Designing a nanobody against a Campylobacterales toxin

The target is a toxin from Campylobacterales, or possibly one domain of it: MEFVYDKKKNQILFEQRGLTFEQAIEIIAEEGVLLDFQHPNTEEYPNQKIMVISIDHYPHCIPYVMDGEKFILKTIFKDRRFKYLLEETDED

The starting nanobody, numbered sequentially along its chain: EVKLVESGGGLVQPGGSLRLSCAASGSTEPFLILGWYRQTPGKQRDLVADILVAGVARYGDSVKGRFTISRDNTKNTVYLQMNSLKPEDTAVYYCYGDLFTGAKYWGQGTQVTVSS

A model of the two together, with the target as the first chain:
Amino acid sequence: MEFVYDKKKNQILFEQRGLTFEQAIEIIAEEGVLLDFQHPNTEEYPNQKIMVISIDHYPHCIPYVMDGEKFILKTIFKDRRFKYLLEETDED
Amino acid sequence: EVKLVESGGGLVQPGGSLRLSCAASGSTEPFLILGWYRQTPGKQRDLVADILVAGVARYGDSVKGRFTISRDNTKNTVYLQMNSLKPEDTAVYYCYGDLFTGAKYWGQGTQVTVSS
Repeated sequence: MEFVYDKKKNQILFEQRGLTFEQAIEIIAEEGVLLDFQHPNTEEYPNQKIMVISIDHYPHCIPYVMDGEKFILKTIFKDRRFKYLLEETDED
Repeated sequence: EVKLVESGGGLVQPGGSLRLSCAASGSTEPFLILGWYRQTPGKQRDLVADILVAGVARYGDSVKGRFTISRDNTKNTVYLQMNSLKPEDTAVYYCYGDLFTGAKYWGQGTQVTVSS
């Protein structure tokens, strides 16, 4: 599995959000993803998919495109709408 | 303009079933989240069930095992199959949609009454 990302974008992510693509890649490798789905806006983003992972117990979305076998990562952002995927279900 | 239109509400006896439908129009993309909330007079709207575009559903505790949510992304439509209905399920049921961009939409509501 090969991941590719823009080095300048990675620096901006670190400076602005304290996040790096290397950190995300390590989490994907060790813990896996919570979801992986096609971007709903297929008119504007026909080839883009979204991975959801947990960073510091909070859901983050990682938009990406495929180039052959390569995962080209675009960015990383928090999205609270996926928080329930991290919560335990109350069971009887 | 984006609109959510509910259908399928009505009066049913305890133990009965109803199927709610909600059709979304005016959006060029499927909603990230489609679902159902319900409200009784004097109370806030409570989550009944919702479902992600990826097909992952969640349910409120009081309906788990009795209600099933599903969606048809090609029709931008969500369904709620309500089985083993109880008087406590009586409420106005609202369709709810959340686009990936975070824009949120509510339907007008459909009344469900469970009574003998």

All structures and outcomes here are computed predictions, and none has been measured in a lab.

1. Q: In the binder's CDR2, R58 rests against target Y84. What does the mutation R58Y do?

A: The candidate comes out far behind the starting design in the prediction and is dropped. The model cannot place it reliably on the target, which suggests that a rigid ring is a poor substitute for the flexible, charged arginine.

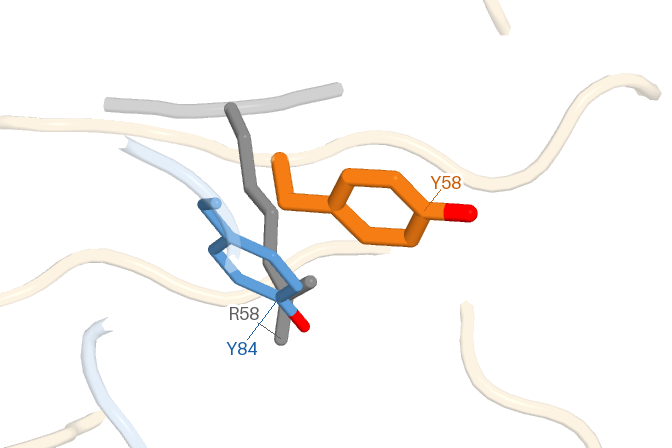
R58Y is shown beside target Y84, with the old side chain in gray, the new one in orange and the target residue in blue. Each close-up shows one of several predicted models, with close polar atoms joined by dashes; the description keeps to bonds found in a majority of the models.

2. Q: Binder D98, in CDR3, lies against target R81 and forms a salt bridge with it. How does D98E fare?

A: Predicted affinity rises, making this the best design so far. E98 keeps the salt bridge without the close packing. Its extra methylene may let the charges meet at a more comfortable distance.

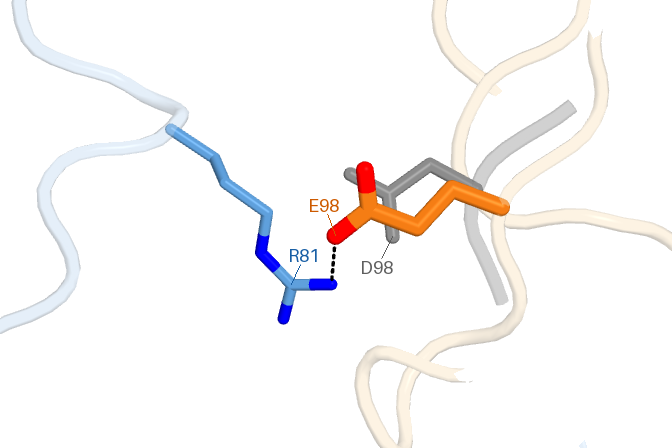
D98E is shown with target R81.

3. Q: Binder P30, in CDR1, only grazes target P40. What follows from P30V?

A: The mutation is predicted to stabilize the complex and is carried forward with D98E. V30 sits against P40, and their backbones share a hydrogen bond, plausibly because valine has the amide hydrogen that proline lacks. Binder V56 also gains a backbone hydrogen bond to target Y84.

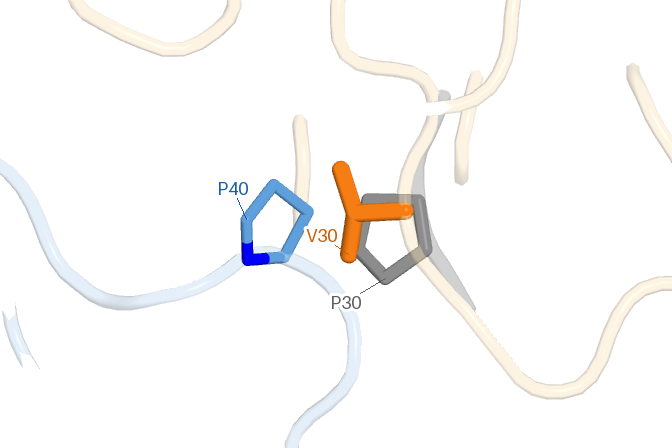
P30V is shown with target P40.

4. Q: Binder E29, in CDR1, touches target N41 and hydrogen-bonds to it. What is the effect of E29Q?

A: Predicted affinity falls, so E29 stays. Q29 still touches N41, but the hydrogen bond is gone. The charged carboxylate is probably a better acceptor here than a neutral amide of similar size.

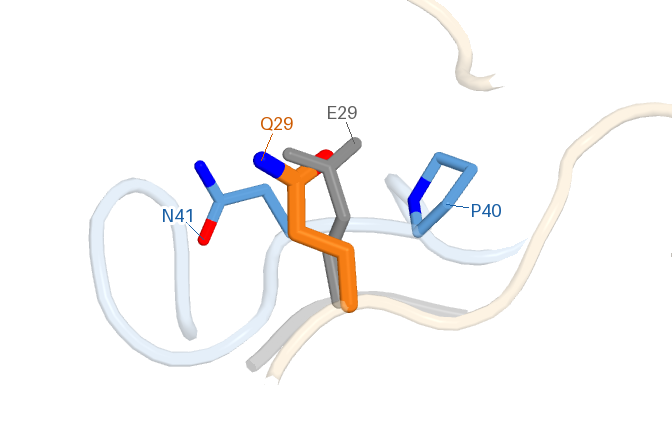
E29Q is shown with target P40 and N41.

5. Q: In CDR2, binder V56 has a backbone hydrogen bond to target Y84 and touches L85, while binder R58 leans on Y84. What happens with V56W/R58H?

A: By the model, this candidate is much less likely to bind than the best design so far. W56 contacts target L85 and E88 but loses the hydrogen bond, and H58 still meets Y84. Either the added bulk or the missing arginine could be responsible.

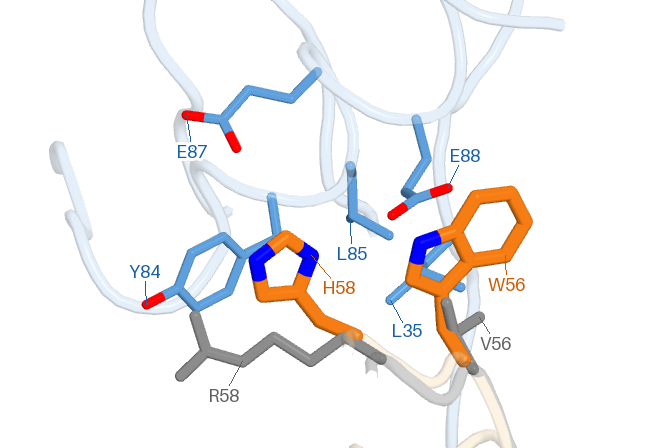
V56W/R58H is shown with target L35, Y84, L85, E87 and E88.

6. Q: Binder F100, in CDR3, nestles among target H39, P40, I50 and F77 and makes a backbone hydrogen bond to R81. How does F100Y compare?

A: It comes out behind in the prediction and is not kept. Y100 holds the other contacts but loses F77, and binder A54 parts from target F37. The added hydroxyl may sit poorly in this largely nonpolar patch and shift the ring.

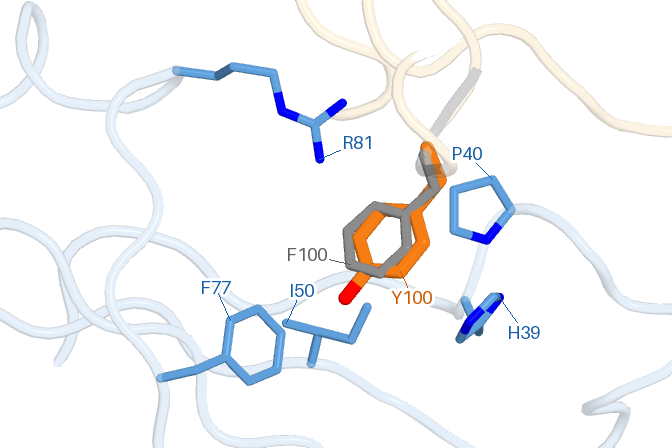
F100Y is shown with target H39, P40, I50, F77 and R81.

7. Q: Binder L52, in CDR2, lies against target F82 and Y84. What does L52T change?

A: Predicted affinity falls sharply, and L52 stays. T52 reaches only Y84, and binder V56 trades its backbone hydrogen bond to Y84 for simple packing. Threonine seems too short and polar to span both aromatic residues.

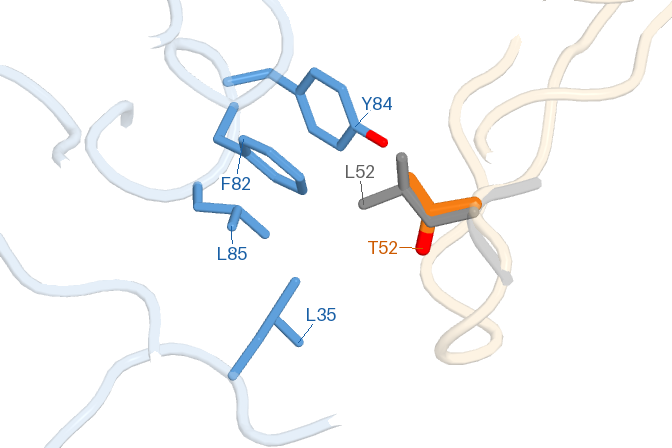
L52T is shown with target L35, F82, Y84 and L85.

8. Q: Binder V56 in CDR2 meets target Y84 and L85, while binder G102 in CDR3 just brushes target R81. What comes of V56F/G102Q?

A: The pair is predicted to destabilize the complex greatly and is discarded. F56 presses on Y84 and L85 without the backbone hydrogen bond, and Q102 now contacts R81. Either larger side chain might crowd the interface, and their effects cannot be separated.

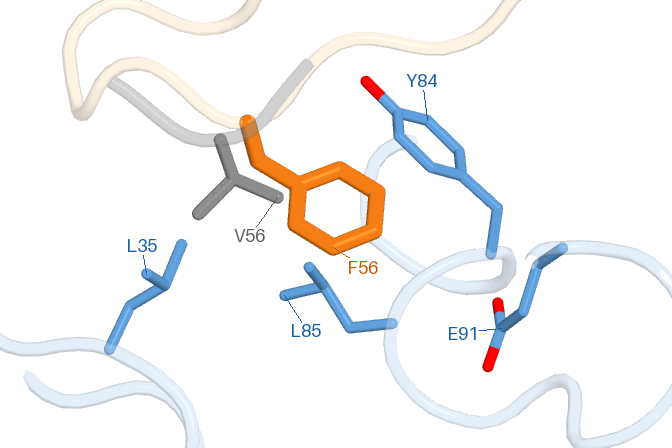
V56F is shown with target L35, Y84, L85 and E91.

9. Q: Binder R58 in CDR2 still rests on target Y84. What does R58Y do now that the binder carries E98 and V30?

A: It again lands far behind in the prediction, with no dependable placement on the target. The two retained mutations apparently cannot make up for this swap.

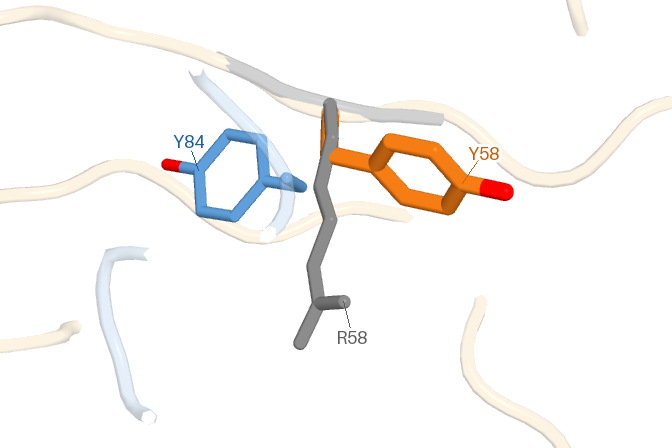
R58Y is laid onto the earlier design's pose, with target Y84.

10. Q: In CDR1, binder V30 touches target P40 and shares a backbone hydrogen bond with it, while binder F31 has no lasting contact. Where does V30P/F31P end up?

A: It comes out about level in the prediction, so the best design so far is unchanged. P30 touches P40 without the hydrogen bond, and P31 makes no steady contact. The contacts do not explain why losing the bond costs so little, though the paired prolines might compensate by stiffening the loop.

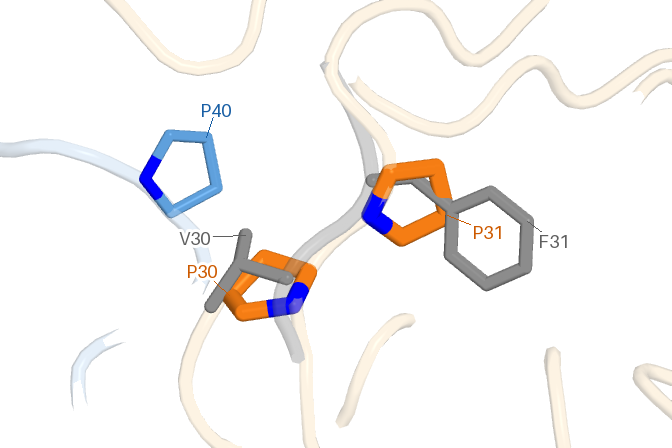
V30P/F31P is shown with target P40.

11. Q: Binder R58 in CDR2 contacts target Y84, and binder G102 in CDR3 scarcely reaches target R81. What is the result of R58K/G102D?

A: The model finds binding much less likely, and neither mutation is kept. K58 still contacts Y84 and D102 gains a salt bridge with R81, so the contacts leave the drop unexplained. The binder may need arginine's flat guanidinium group, glycine's backbone freedom, or both.

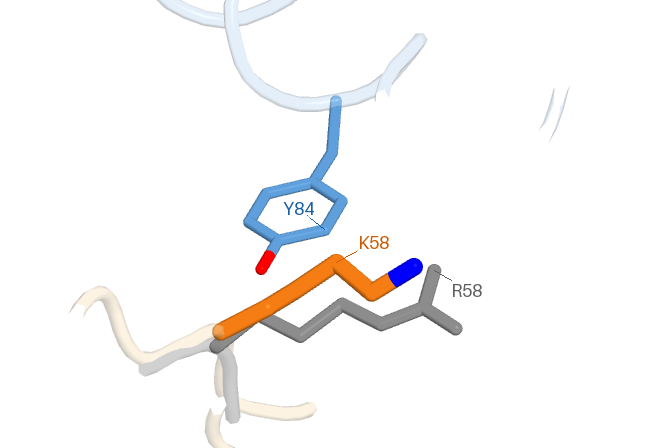
R58K is shown with target Y84.

12. Q: Binder V30 in CDR1 touches and hydrogen-bonds to target P40, and binder L99 in CDR3 has a backbone hydrogen bond to target R81. How does V30K/L99F fare?

A: It comes out ahead in the prediction and becomes the best design so far. K30 and F99 make the same contacts as the residues they replace, so no new contact at either position accounts for the gain. Either might help settle its loop.

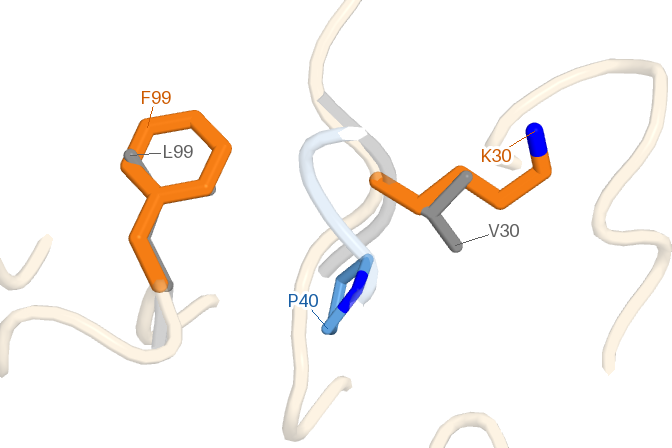
V30K/L99F is shown with target P40.

13. Q: Binder E29 in CDR1 hydrogen-bonds to target N41, and binder E98 in CDR3 pairs with target R81. What happens with E29L/E98Y?

A: Predicted affinity falls steeply, and both glutamates stay. The model finds no convincing arrangement for the complex. Leucine's side chain cannot hydrogen-bond and tyrosine cannot form the salt bridge, so either loss, or both, could be the cause.

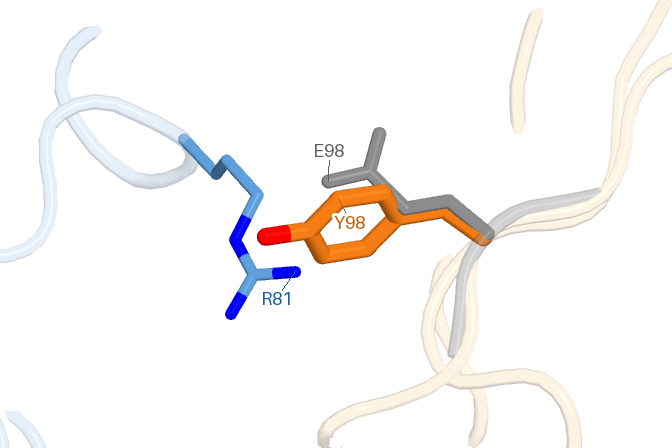
E98Y is laid onto the earlier design's pose, with target R81.

14. Q: With binder R58 of CDR2 lying against target Y84, what does R58W bring?

A: The candidate trails far behind the best design so far in the prediction, and its position on the target is uncertain. As with tyrosine, a bulky aromatic side chain seems unable to stand in for arginine.

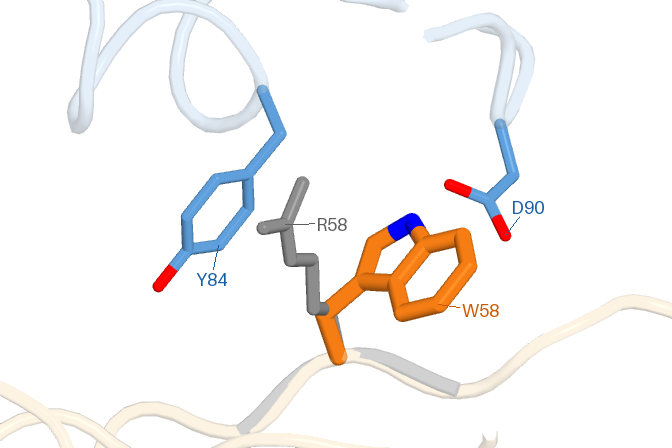
R58W is laid onto the earlier design's pose, with target Y84 and D90.

15. Q: Binder E29 in CDR1 hydrogen-bonds to target N41, while binder F100 in CDR3 sits among target H39, P40, I50 and F77. What follows from E29N/F100S?

A: The mutations are predicted to destabilize the complex severely and are dropped. No trustworthy binding geometry emerges. Serine is probably too small to cover the nonpolar patch, and asparagine may not hold N41, but neither change is tested alone.

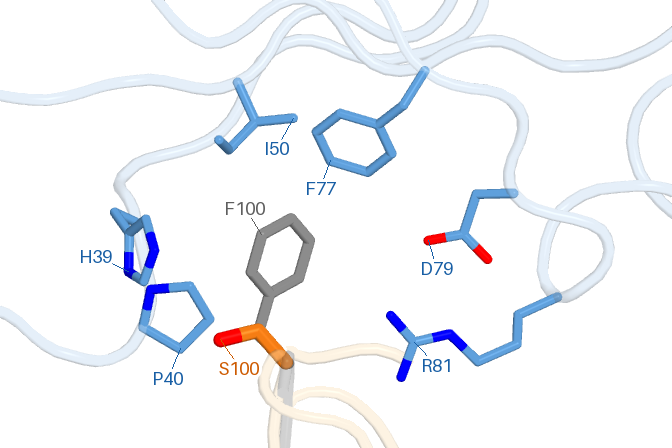
F100S is laid onto the earlier design's pose, with target H39, P40, I50, F77, D79 and R81.

16. Q: Besides covering that patch, binder F100 in CDR3 makes a backbone hydrogen bond to target R81. How does F100P compare?

A: Binding becomes far less likely by the model, so F100 remains. The candidate cannot be placed with confidence. Proline removes the aromatic ring and constrains the backbone, which may disrupt both the packing and the hydrogen bond.

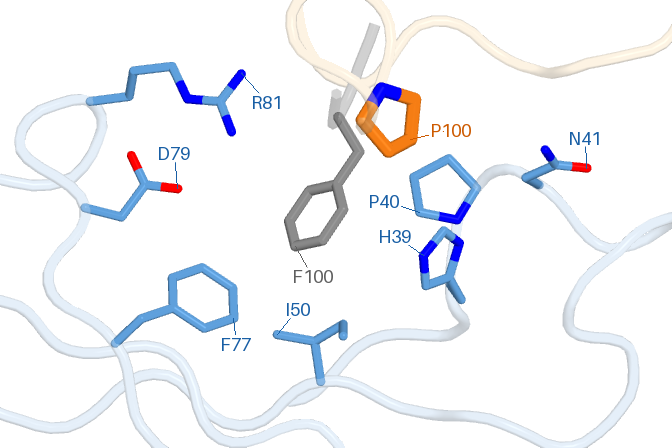
F100P is laid onto the earlier design's pose, with target H39, P40, N41, I50, F77, D79 and R81.

17. Q: Binder F99, in CDR3, meets target R81 through a backbone hydrogen bond. What is the effect of F99I?

A: The candidate comes out behind in the prediction, and F99 is retained. I99 keeps that bond, but binder T28 in CDR1 loses its hydrogen bond to target E43. The side chain at 99 may therefore act indirectly, by helping to position the loops.

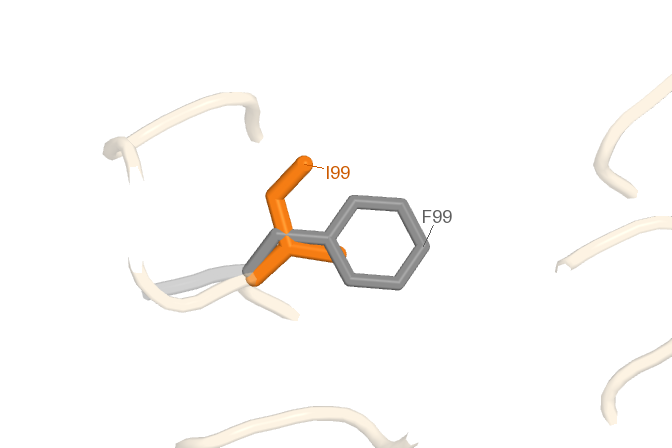
F99I is shown with no target residue close enough to be drawn.

The best design overall comes from candidate 12. It carries P30K/D98E/L99F relative to the start and comes out far ahead of it, with a confidently predicted interface.

Its sequence is: EVKLVESGGGLVQPGGSLRLSCAASGSTEKFLILGWYRQTPGKQRDLVADILVAGVARYGDSVKGRFTISRDNTKNTVYLQMNSLKPEDTAVYYCYGEFFTGAKYWGQGTQVTVSS

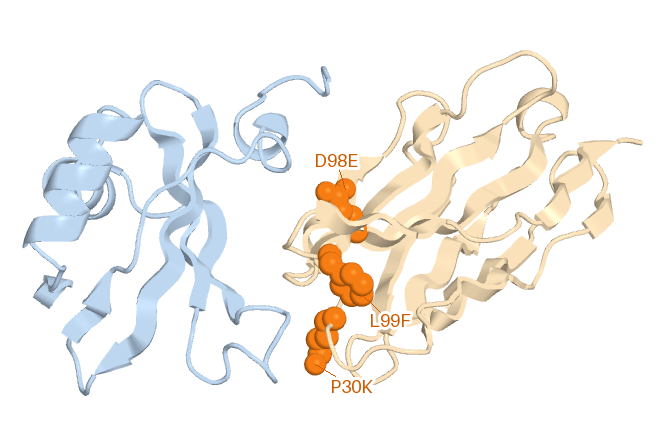
The whole final complex is shown with the target in pale blue, the binder in pale orange and the side chains that differ from the start as orange spheres.

The predictions favor a binder whose CDR3 holds target R81, through a salt bridge from position 98, where glutamate does better than aspartate, and backbone hydrogen bonds from 99 and 100. At binder position 100 they favor phenylalanine against target H39, P40, I50 and F77, and at 99 they prefer phenylalanine to isoleucine.

In CDR2, they favor the nonpolar L52 across target F82 and Y84, and arginine at 58 against Y84. In CDR1, they favor glutamate at 29 for target N41 and a residue at 30 whose backbone can bond to target P40, although the double proline does about as well as valine without that bond. Binder L32, I33, V53 and A54 add packing around target F37 and R81, and framework K64 pairs with target D90 while binder D61 brings a like charge close to it, but none of these positions is varied.

The predictions argue against tyrosine or tryptophan at binder position 58, threonine at 52, glutamine at 29, and tyrosine or proline at 100. Large aromatics at 56 and replacements for G102 also fare badly, though only alongside other mutations, and those candidates show that an added contact, even a salt bridge, need not raise predicted affinity.